# Design review: an antibody Fv against an HTH IS408-type domain-containing protein

The target is an HTH IS408-type domain-containing protein from Eubacteriales.

Target sequence: MVNYREILRLNSLNYTQRQIAASVHSSRNTIREVLEVAAKAGIEWPLDEAATNEVLLATFYPGWNCQ

Starting heavy chain (HC) and light chain (LC), each numbered sequentially: VH: EVKLLESGGGLVKPGGSLKLSCTASGITLDDQYMSWVRQIPEKRLEWVASITYEDSTYYPDSVAGRFTISRDNVRNILYLQMSSLRSEDTALYYCARRRRLSYWGQGTLVTVSS VL: DIVMTQAAFSNPVTLGTSASISCRSTKSLFSPPGFKNLYWYLQKPGQSPQLLIYQVSNRASGVPNRFSSSGSGTDFTLRISRVEAEDVGVYYCAQKVYLEFTFGGGTKLEIK

The predicted pose of the binder on its target:
Amino acid sequence: MVNYREILRLNSLNYTQRQIAASVHSSRNTIREVLEVAAKAGIEWPLDEAATNEVLLATFYPGWNCQ
Amino acid sequence: EVKLLESGGGLVKPGGSLKLSCTASGITLDDQYMSWVRQIPEKRLEWVASITYEDSTYYPDSVAGRFTISRDNVRNILYLQMSSLRSEDTALYYCARRRRLSYWGQGTLVTVSS
Amino acid sequence: DIVMTQAAFSNPVTLGTSASISCRSTKSLFSPPGFKNLYWYLQKPGQSPQLLIYQVSNRASGVPNRFSSSGSGTDFTLRISRVEAEDVGVYYCAQKVYLEFTFGGGTKLEIK
């Protein structure tokens, strides 16, 4: 699963998308897409602990599951 | 460290056009959520444009269809193309970074007058 | 549309005492899963606005802990303990629930 929480946290610390991608072992395109969907949903760091990566997945991609 | 410098303001007649620039250093614009905000002298702040991480653009109704935000990632410059200018567009124009507008430039003054 | 309302002036305060600045929105700025879409900016005389507080209660980098903020979804208060001369300026509240950013009219902090 993509580490949505860590992407948002590192972005809040002014790391570049390339730096974030290396840190979370995801492509830069994945980082950009995650930041885009979070921005459109009004979601930004800090997040409380109830906003797990699973909750964020469901929020960013409603109805998406293992099909 | 992060620096945003606006330029391109000036005096323009109603109906005219003007292109503002925001030169960035200490960040790369191609991975940033960026905005333009204007300030009527000593008064209101009004958001006028945003460009997102995937280059989606958003505007309030007051400027929609007249203003276009864009960026040149090679030169690291954010633009605001303004057309069909009106006297009520007279303001100090700031560029600002991030969705929360965490850093603002110094502004460039646009005066729309006969 | 969400309208942000502030009084144009605070009650004048004595240096070293506390000040409060109020902000009201026409709709709740709280959104699931617990986001609080209220921001505070300070514009000191002759300067650009600067971010003070984001998401109601988080201080921006470099902002002293004597600045704090709280709110109830539509009613928000910025508090400044031990007001200093450098705190003079105009305080703006703002909202960004979705794509639009809307600012209050600003409140000028006055020192006696």
């Amino acid at each position: 699963m993509v580490n949505y929480r860590e992407i948002l946290r590192l972005n809040s610390l002014n790391y570049t998308q390339r730096q974030i991608a290396a840190s979370v072992h995801s492509s830069r395109n994945t980082i950009r897409e995650v930041l885009e969907v979070a921005a459109k949903a009004g979601i930004e760091w800090p997040l409380d602990e109830a906003a797990t990566n699973e909750v964020l997945l469901a929020t960013f991609y409603p109805g998406w599951n293992c099909q | 460290e992060v620096k945003l410098l606006e330029s391109g303001g000036g005096l323009v007649k109603p109906g005219g056009s003007l292109k503002l620039s925001c030169t960035a250093s200490g960040i790369t614009l191609d991975d940033q959520y960026m905005s333009w905000v204007r300030q009527i002298p000593e008064k209101r702040l009004e958001w006028v444009a945003s460009i997102t991480y995937e280059d989606s653009t958003y505007y309030p109704d007051s400027v929609a269809g007249r203003f276009t935000i864009s960026r040149d990632n090679v030169r690291n410059i954010l633009y605001l193309q303004m057309s069909s200018l009106r006297s009520e567009d007279t303001a100090l124009y700031y560029c600002a970074r991030r969705r929360r507008l965490s850093y603002w430039g110094q502004g460039t003054l646009v005066t729309v007058s006969s | 549309d969400i309208v942000m309302t502030q009084a144009a002036f605070s009650n004048p305060v004595t240096l070293g005492t506390s000040a409060s600045i109020s902000c009201r929105s026409t709709k709740s700025l709280f959104s699931p899963p617990g986001f609080k879409n209220l921001y505070w900016y300070l514009q000191k005389p002759g300067q650009s606005p600067q971010l003070l507080i984001y998401q109601v209660s988080n201080r921006a980098s470099g902002v002293p802990n004597r600045f704090s903020s709280s709110g109830s979804g539509t009613d928000f208060t910025l508090r400044i303990s031990r007001v200093e001369a450098e705190d003079v300026g105009v305080y703006y509240c703002a909202q960004k629930v979705y794509l639009e950013f809307t600012f209050g009219g600003g409140t000028k902090l006055e020192i006696k």

All structures and binding effects described here are computational predictions, not laboratory measurements.

## Round 1: HC D31L and LC Y54F

With HC D31L and LC Y54F applied, predicted binding falls below that of the starting design, which remains the baseline. HC Leu31 lies against target Gln17 and Arg32 but loses both hydrogen bonds that aspartate makes with Gln17. LC Phe54 preserves the contact with target Pro46, so the lost polar pairing is the likelier cause.

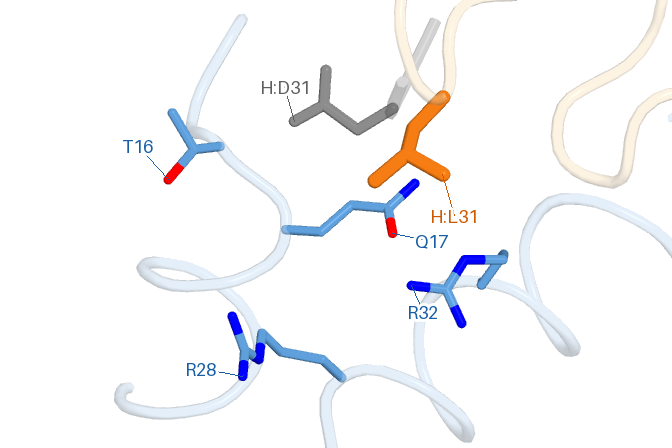
HC D31L, with the old side chain gray, the new one orange, and target Thr16, Gln17, Arg28 and Arg32 blue. Dashes in these pictures mark polar contacts in a single prediction; a bond that most other predictions lack is treated as absent in the text.

## Round 2: HC S56N and HC R97Q

Modelling HC S56N with HC R97Q suggests better binding, and both enter the baseline. The new amides preserve the existing hydrogen bonds, HC Asn56 to target Glu36 and HC Gln97 to target Asn14. The benefit may be indirect: HC Asp31 gains a salt bridge to target Arg28, while HC Arg98 shifts its packing from target Asn11 to Ser12 and bonds to that serine's backbone.

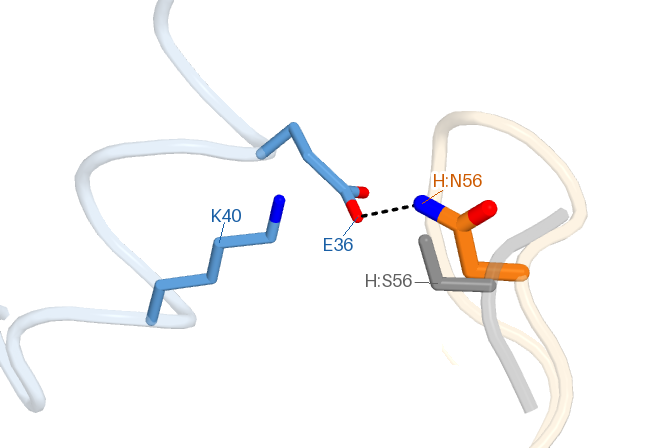
HC S56N beside target Glu36 and Lys40.

## Round 3: HC Y53H and LC Q55H

The computed verdict on HC Y53H with LC Q55H is greatly reduced binding, so the baseline stands. HC Tyr53 rests against target Leu35 and Ala39 and hydrogen-bonds to Asn11 and, through its backbone, Glu36. LC Gln55 only grazes target Gly42 and Glu44. The smaller, more polar histidine may cover tyrosine's hydrophobic patch poorly, but the mutant cannot be placed reliably enough to tell.

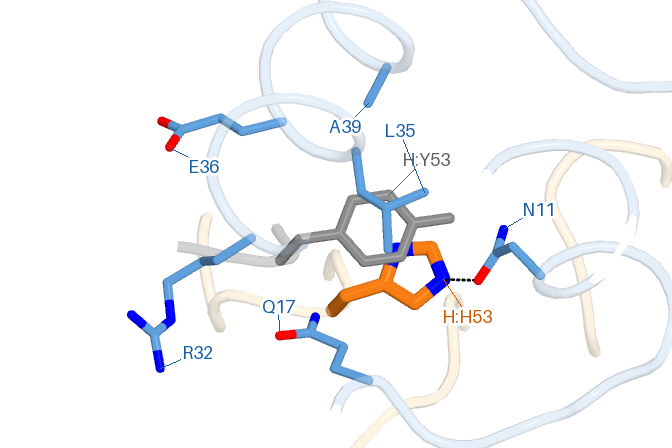
HC Y53H among target residues including Asn11, Leu35, Glu36 and Ala39.

## Round 4: LC F35Q and LC N58Y

With LC F35Q and LC N58Y in place, binding is expected to improve, and both are carried forward. LC Gln35 keeps phenylalanine's contact with target Ile43 and adds a hydrogen bond to the Glu44 backbone. LC Tyr58 packs against target Pro46, which asparagine hardly reaches; aromatic rings often pair well with proline. LC Pro33 also settles onto target Ile43, Ala51 and Val55. Together, these gains apparently outweigh a lost bond from HC Gln97 to target Asn14.

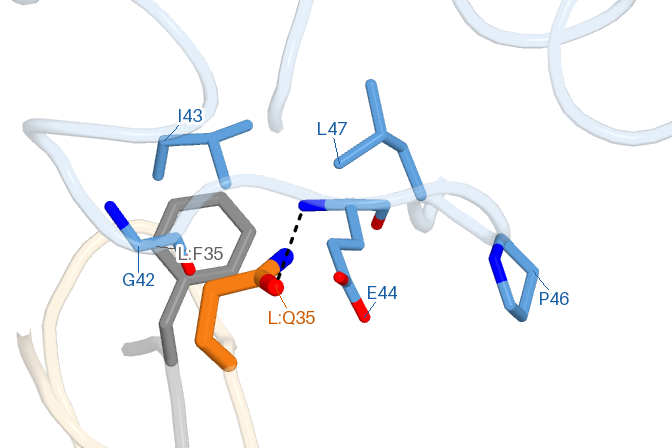
LC F35Q beside target Gly42, Ile43, Glu44, Pro46 and Leu47.

## Round 5: HC E54L and LC P33V

Modelling HC E54L with LC P33V suggests little change in binding, and neither is kept. HC Leu54 preserves the contacts with target Arg32 and Glu36 while removing a negative charge near the latter. LC Val33 retains target Ile43 but gives up Ala51 and Val55. Other contacts both form and break, so the effects may cancel.

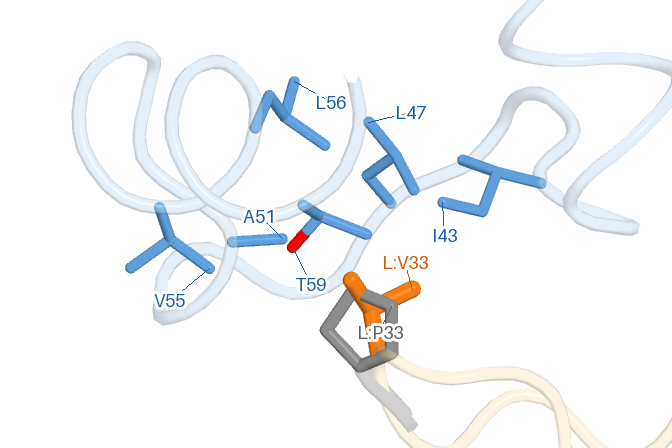
LC P33V with target residues including Ile43, Ala51 and Val55.

## Round 6: HC R100I and LC P33M

The predicted verdict on HC R100I with LC P33M is essentially unchanged binding, leaving the baseline in place. HC Ile100 loses arginine's hydrogen bond to the target Trp45 backbone. LC Met33 exchanges target Ala51 for Thr59, and HC Gln97 regains its bond to target Asn14, which may compensate.

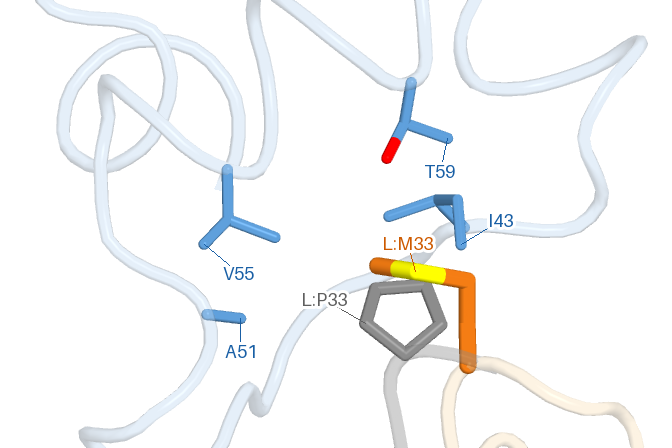
LC P33M beside target Ile43, Ala51, Val55 and Thr59.

## Round 7: HC Y53N and LC Q35V

With HC Y53N and LC Q35V applied, predicted binding drops sharply, and both are discarded. Asparagine lacks the ring that covers target Leu35 and Ala39, and valine lacks the amide suited to bonding with the target Glu44 backbone. The modelled complex is too uncertain to show new contacts. This second steep loss points toward HC Tyr53, although each comes with an LC mutation.

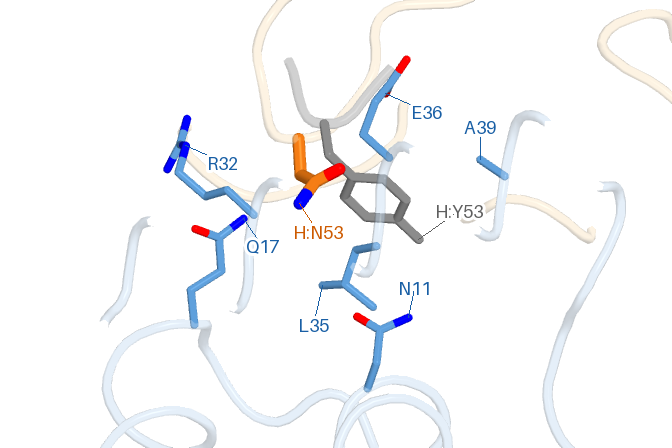
HC Y53N among target residues including Asn11, Leu35, Glu36 and Ala39.

## Round 8: HC Y33F and LC V97L

Modelling HC Y33F with LC V97L indicates similar binding, so the baseline holds. HC Phe33 sits against target Ala39 as tyrosine does, suggesting that the hydroxyl is dispensable. LC position 97 stays at the fringe, near target Gly42. HC Arg99 loses a bond to the target Ala39 backbone without evident cost.

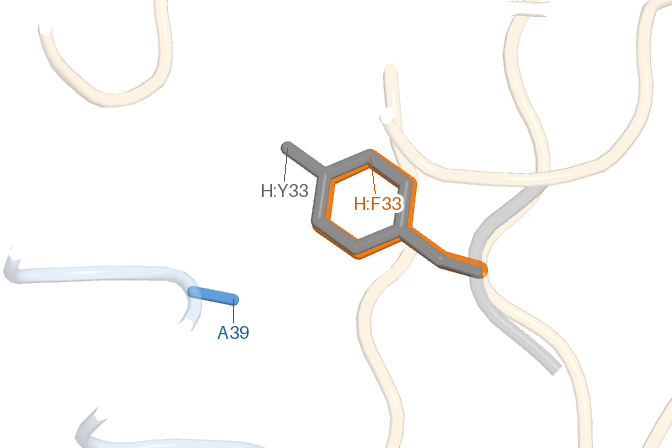
HC Y33F beside target Ala39.

## Round 9: HC Y33R and HC R98F

The computed verdict on HC Y33R with HC R98F is reduced binding, and neither is retained. HC Arg98 hydrogen-bonds to target Asn14 and the backbones of Asn11 and Ser12, whereas phenylalanine, with no side-chain donor, finds no lasting contact. HC Tyr53 and Arg99 also lose their hold on target Ala39. A new salt bridge from HC Arg33 to target Glu44 apparently cannot make up the difference.

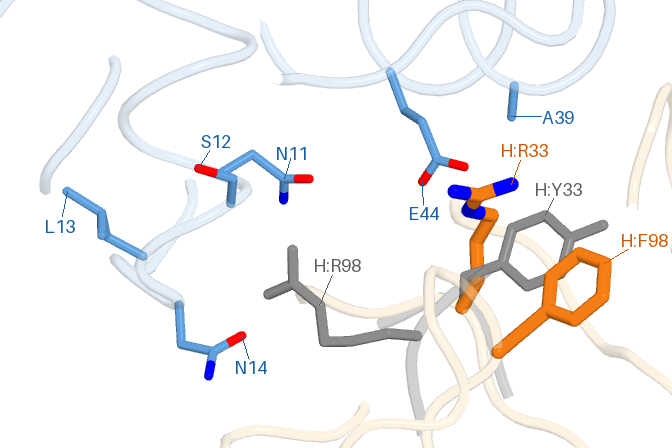
HC R98F and HC Y33R with target Asn11 through Asn14, Ala39 and Glu44.

## Round 10: HC T28I and HC Q97R

With HC T28I and HC Q97R applied, predicted binding is enhanced, and both join the baseline. The restored HC Arg97 hydrogen-bonds to target Asn14, which glutamine by now only brushes. HC Ile28 lightly touches target Thr16, where threonine has no stable contact. The recovered bond is a plausible explanation, but neither mutation is tested alone.

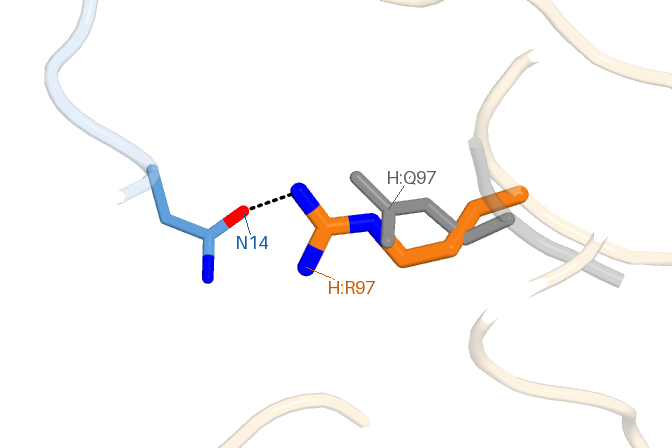
HC Q97R beside target Asn14.

## Round 11: LC P33A and LC L99T

Modelling LC P33A with LC L99T suggests roughly unchanged binding, and neither is adopted. LC Ala33 reduces proline's packing against target Ile43, Ala51 and Val55 to a faint contact with Ile43. LC position 99 engages the target with neither side chain. The proline's packing therefore seems to contribute little.

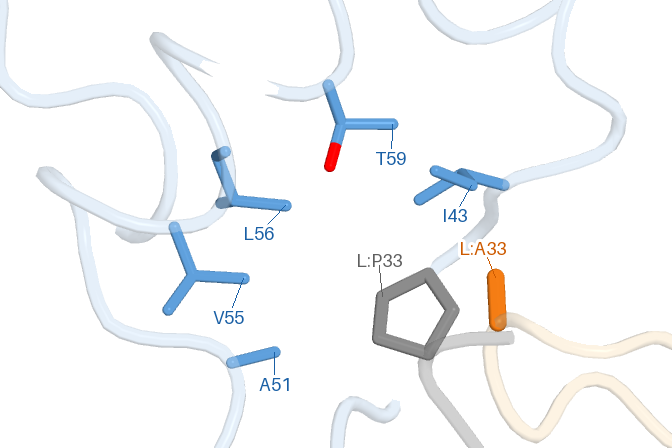
LC P33A with target Ile43, Ala51, Val55, Leu56 and Thr59.

## Round 12: HC E54D and LC L99E

The predicted verdict on HC E54D with LC L99E is weaker binding, so the baseline stays. The shorter HC Asp54 holds target Glu36 but loses Arg32, which both glutamate and leucine reach. LC Glu99 brings a charge near target Ala39 and Lys40 without forming a salt bridge. Either mutation could be responsible.

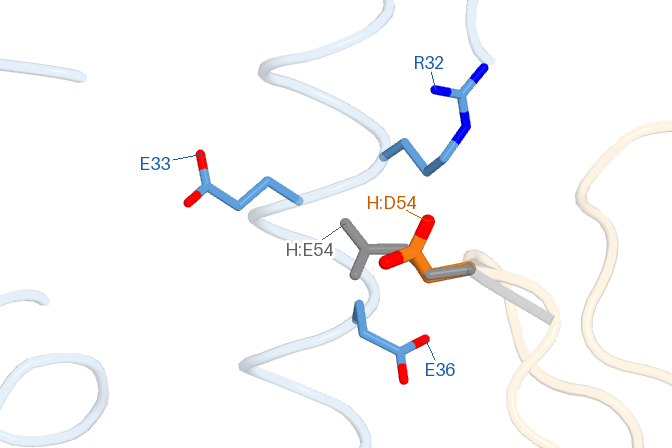
HC E54D beside target Arg32, Glu33 and Glu36.

## Round 13: HC T52S and LC Y98Q

With HC T52S and LC Y98Q applied, binding is expected to be maintained, and the baseline is unchanged. HC Ser52 preserves the hydrogen bond to target Glu36, so the hydroxyl probably matters more than threonine's methyl. LC position 98 only skims target Lys40 before and after.

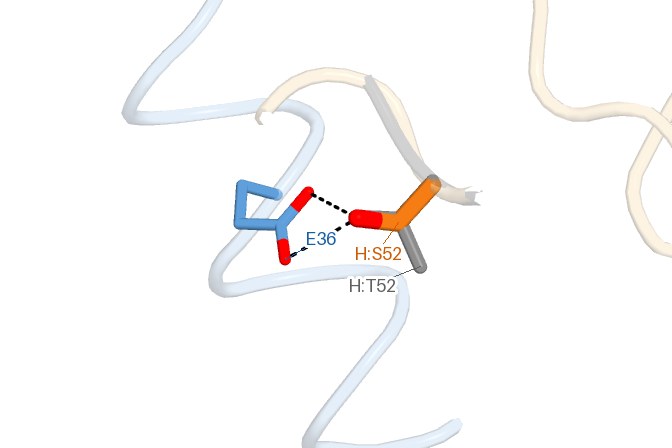
HC T52S beside target Glu36.

## Round 14: LC P32F and LC Y39H

Modelling LC P32F with LC Y39H suggests comparable binding, and neither is carried forward. LC Phe32 spreads over target Ile43, Ala51, Val55, Leu56 and Thr59, where proline merely brushes Ile43. LC His39, however, loses tyrosine's hydrogen bond and packing with target Glu44. A hydrophobic gain may be offsetting that loss.

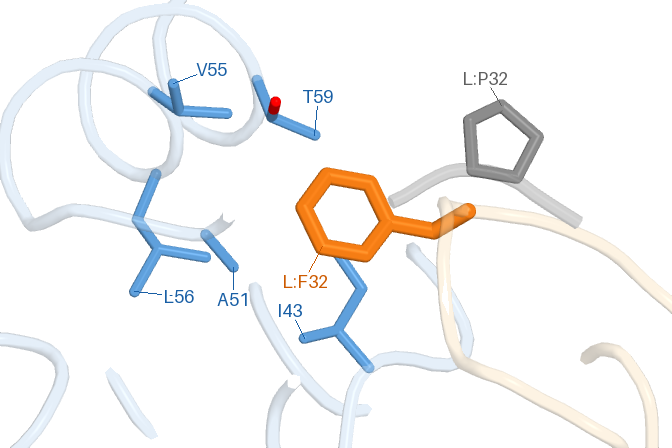
LC P32F with target Ile43, Ala51, Val55, Leu56 and Thr59.

## Round 15: HC R100G and LC Y98F

The computed verdict on HC R100G with LC Y98F is reduced binding, and both are dropped. HC Gly100 forfeits a salt bridge to target Glu44 and the bond to the Trp45 backbone, while LC Phe98 gains packing against target Ala41. Isoleucine is tolerated at HC position 100 in round 6, but that baseline lacks the salt bridge. The cost here may reflect that bridge or glycine's added flexibility.

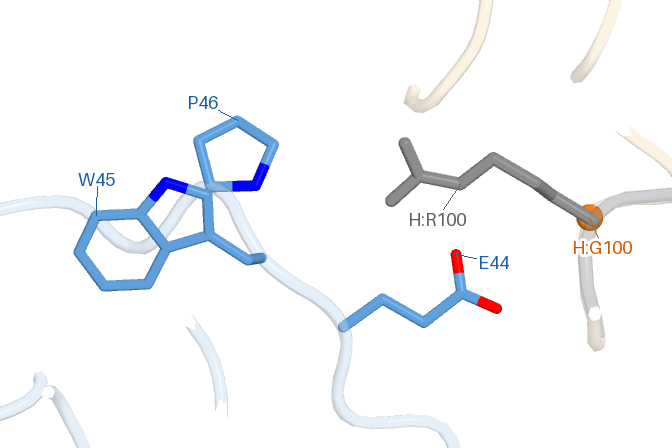
HC R100G beside target Glu44, Trp45 and Pro46.

## Final design: HC T28I, HC S56N, LC F35Q and LC N58Y

The round 10 baseline is the best design overall, with a confidently modelled interface and far better predicted binding than the start.

Final sequences: VH: EVKLLESGGGLVKPGGSLKLSCTASGIILDDQYMSWVRQIPEKRLEWVASITYEDNTYYPDSVAGRFTISRDNVRNILYLQMSSLRSEDTALYYCARRRRLSYWGQGTLVTVSS VL: DIVMTQAAFSNPVTLGTSASISCRSTKSLFSPPGQKNLYWYLQKPGQSPQLLIYQVSYRASGVPNRFSSSGSGTDFTLRISRVEAEDVGVYYCAQKVYLEFTFGGGTKLEIK

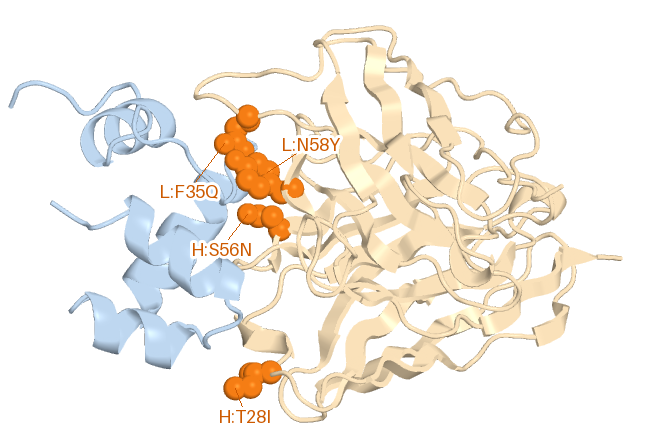
The final complex, with the target pale blue, the binder pale orange and side chains that differ from the start as orange spheres.

## What the predictions favor

Along the target's helical face from Arg28 to Ala39, the predictions favor aspartates at HC 30 and 31 facing Arg28, with the latter also bonding to target Gln17. Small hydrogen-bond donors at HC 52 and 56 suit target Glu36, and HC 54 appears to need enough length to reach target Arg32. Aromatic rings at HC 33 and 53 cover target Ala39, with HC Tyr53 extending to target Leu35.

On the neighbouring surfaces, they favor arginines at HC 97 and 98 for target Asn11 and Asn14, and at HC 99 and 100 for target Glu44 and the adjacent backbone. LC Gln35 and Tyr39 add hydrogen bonds to that glutamate, while rings at LC 54 and 58 meet target Pro46. LC 33 tolerates several nonpolar side chains.

Because the mutations come in pairs, these preferences are inferences. The predictions argue most strongly against pairs that replace HC Tyr53 with a smaller polar residue. They also discourage hydrophobic replacements for HC Asp31, HC Arg98 or LC Gln35, a shortened HC 54 combined with an acidic LC 99, and glycine at HC 100.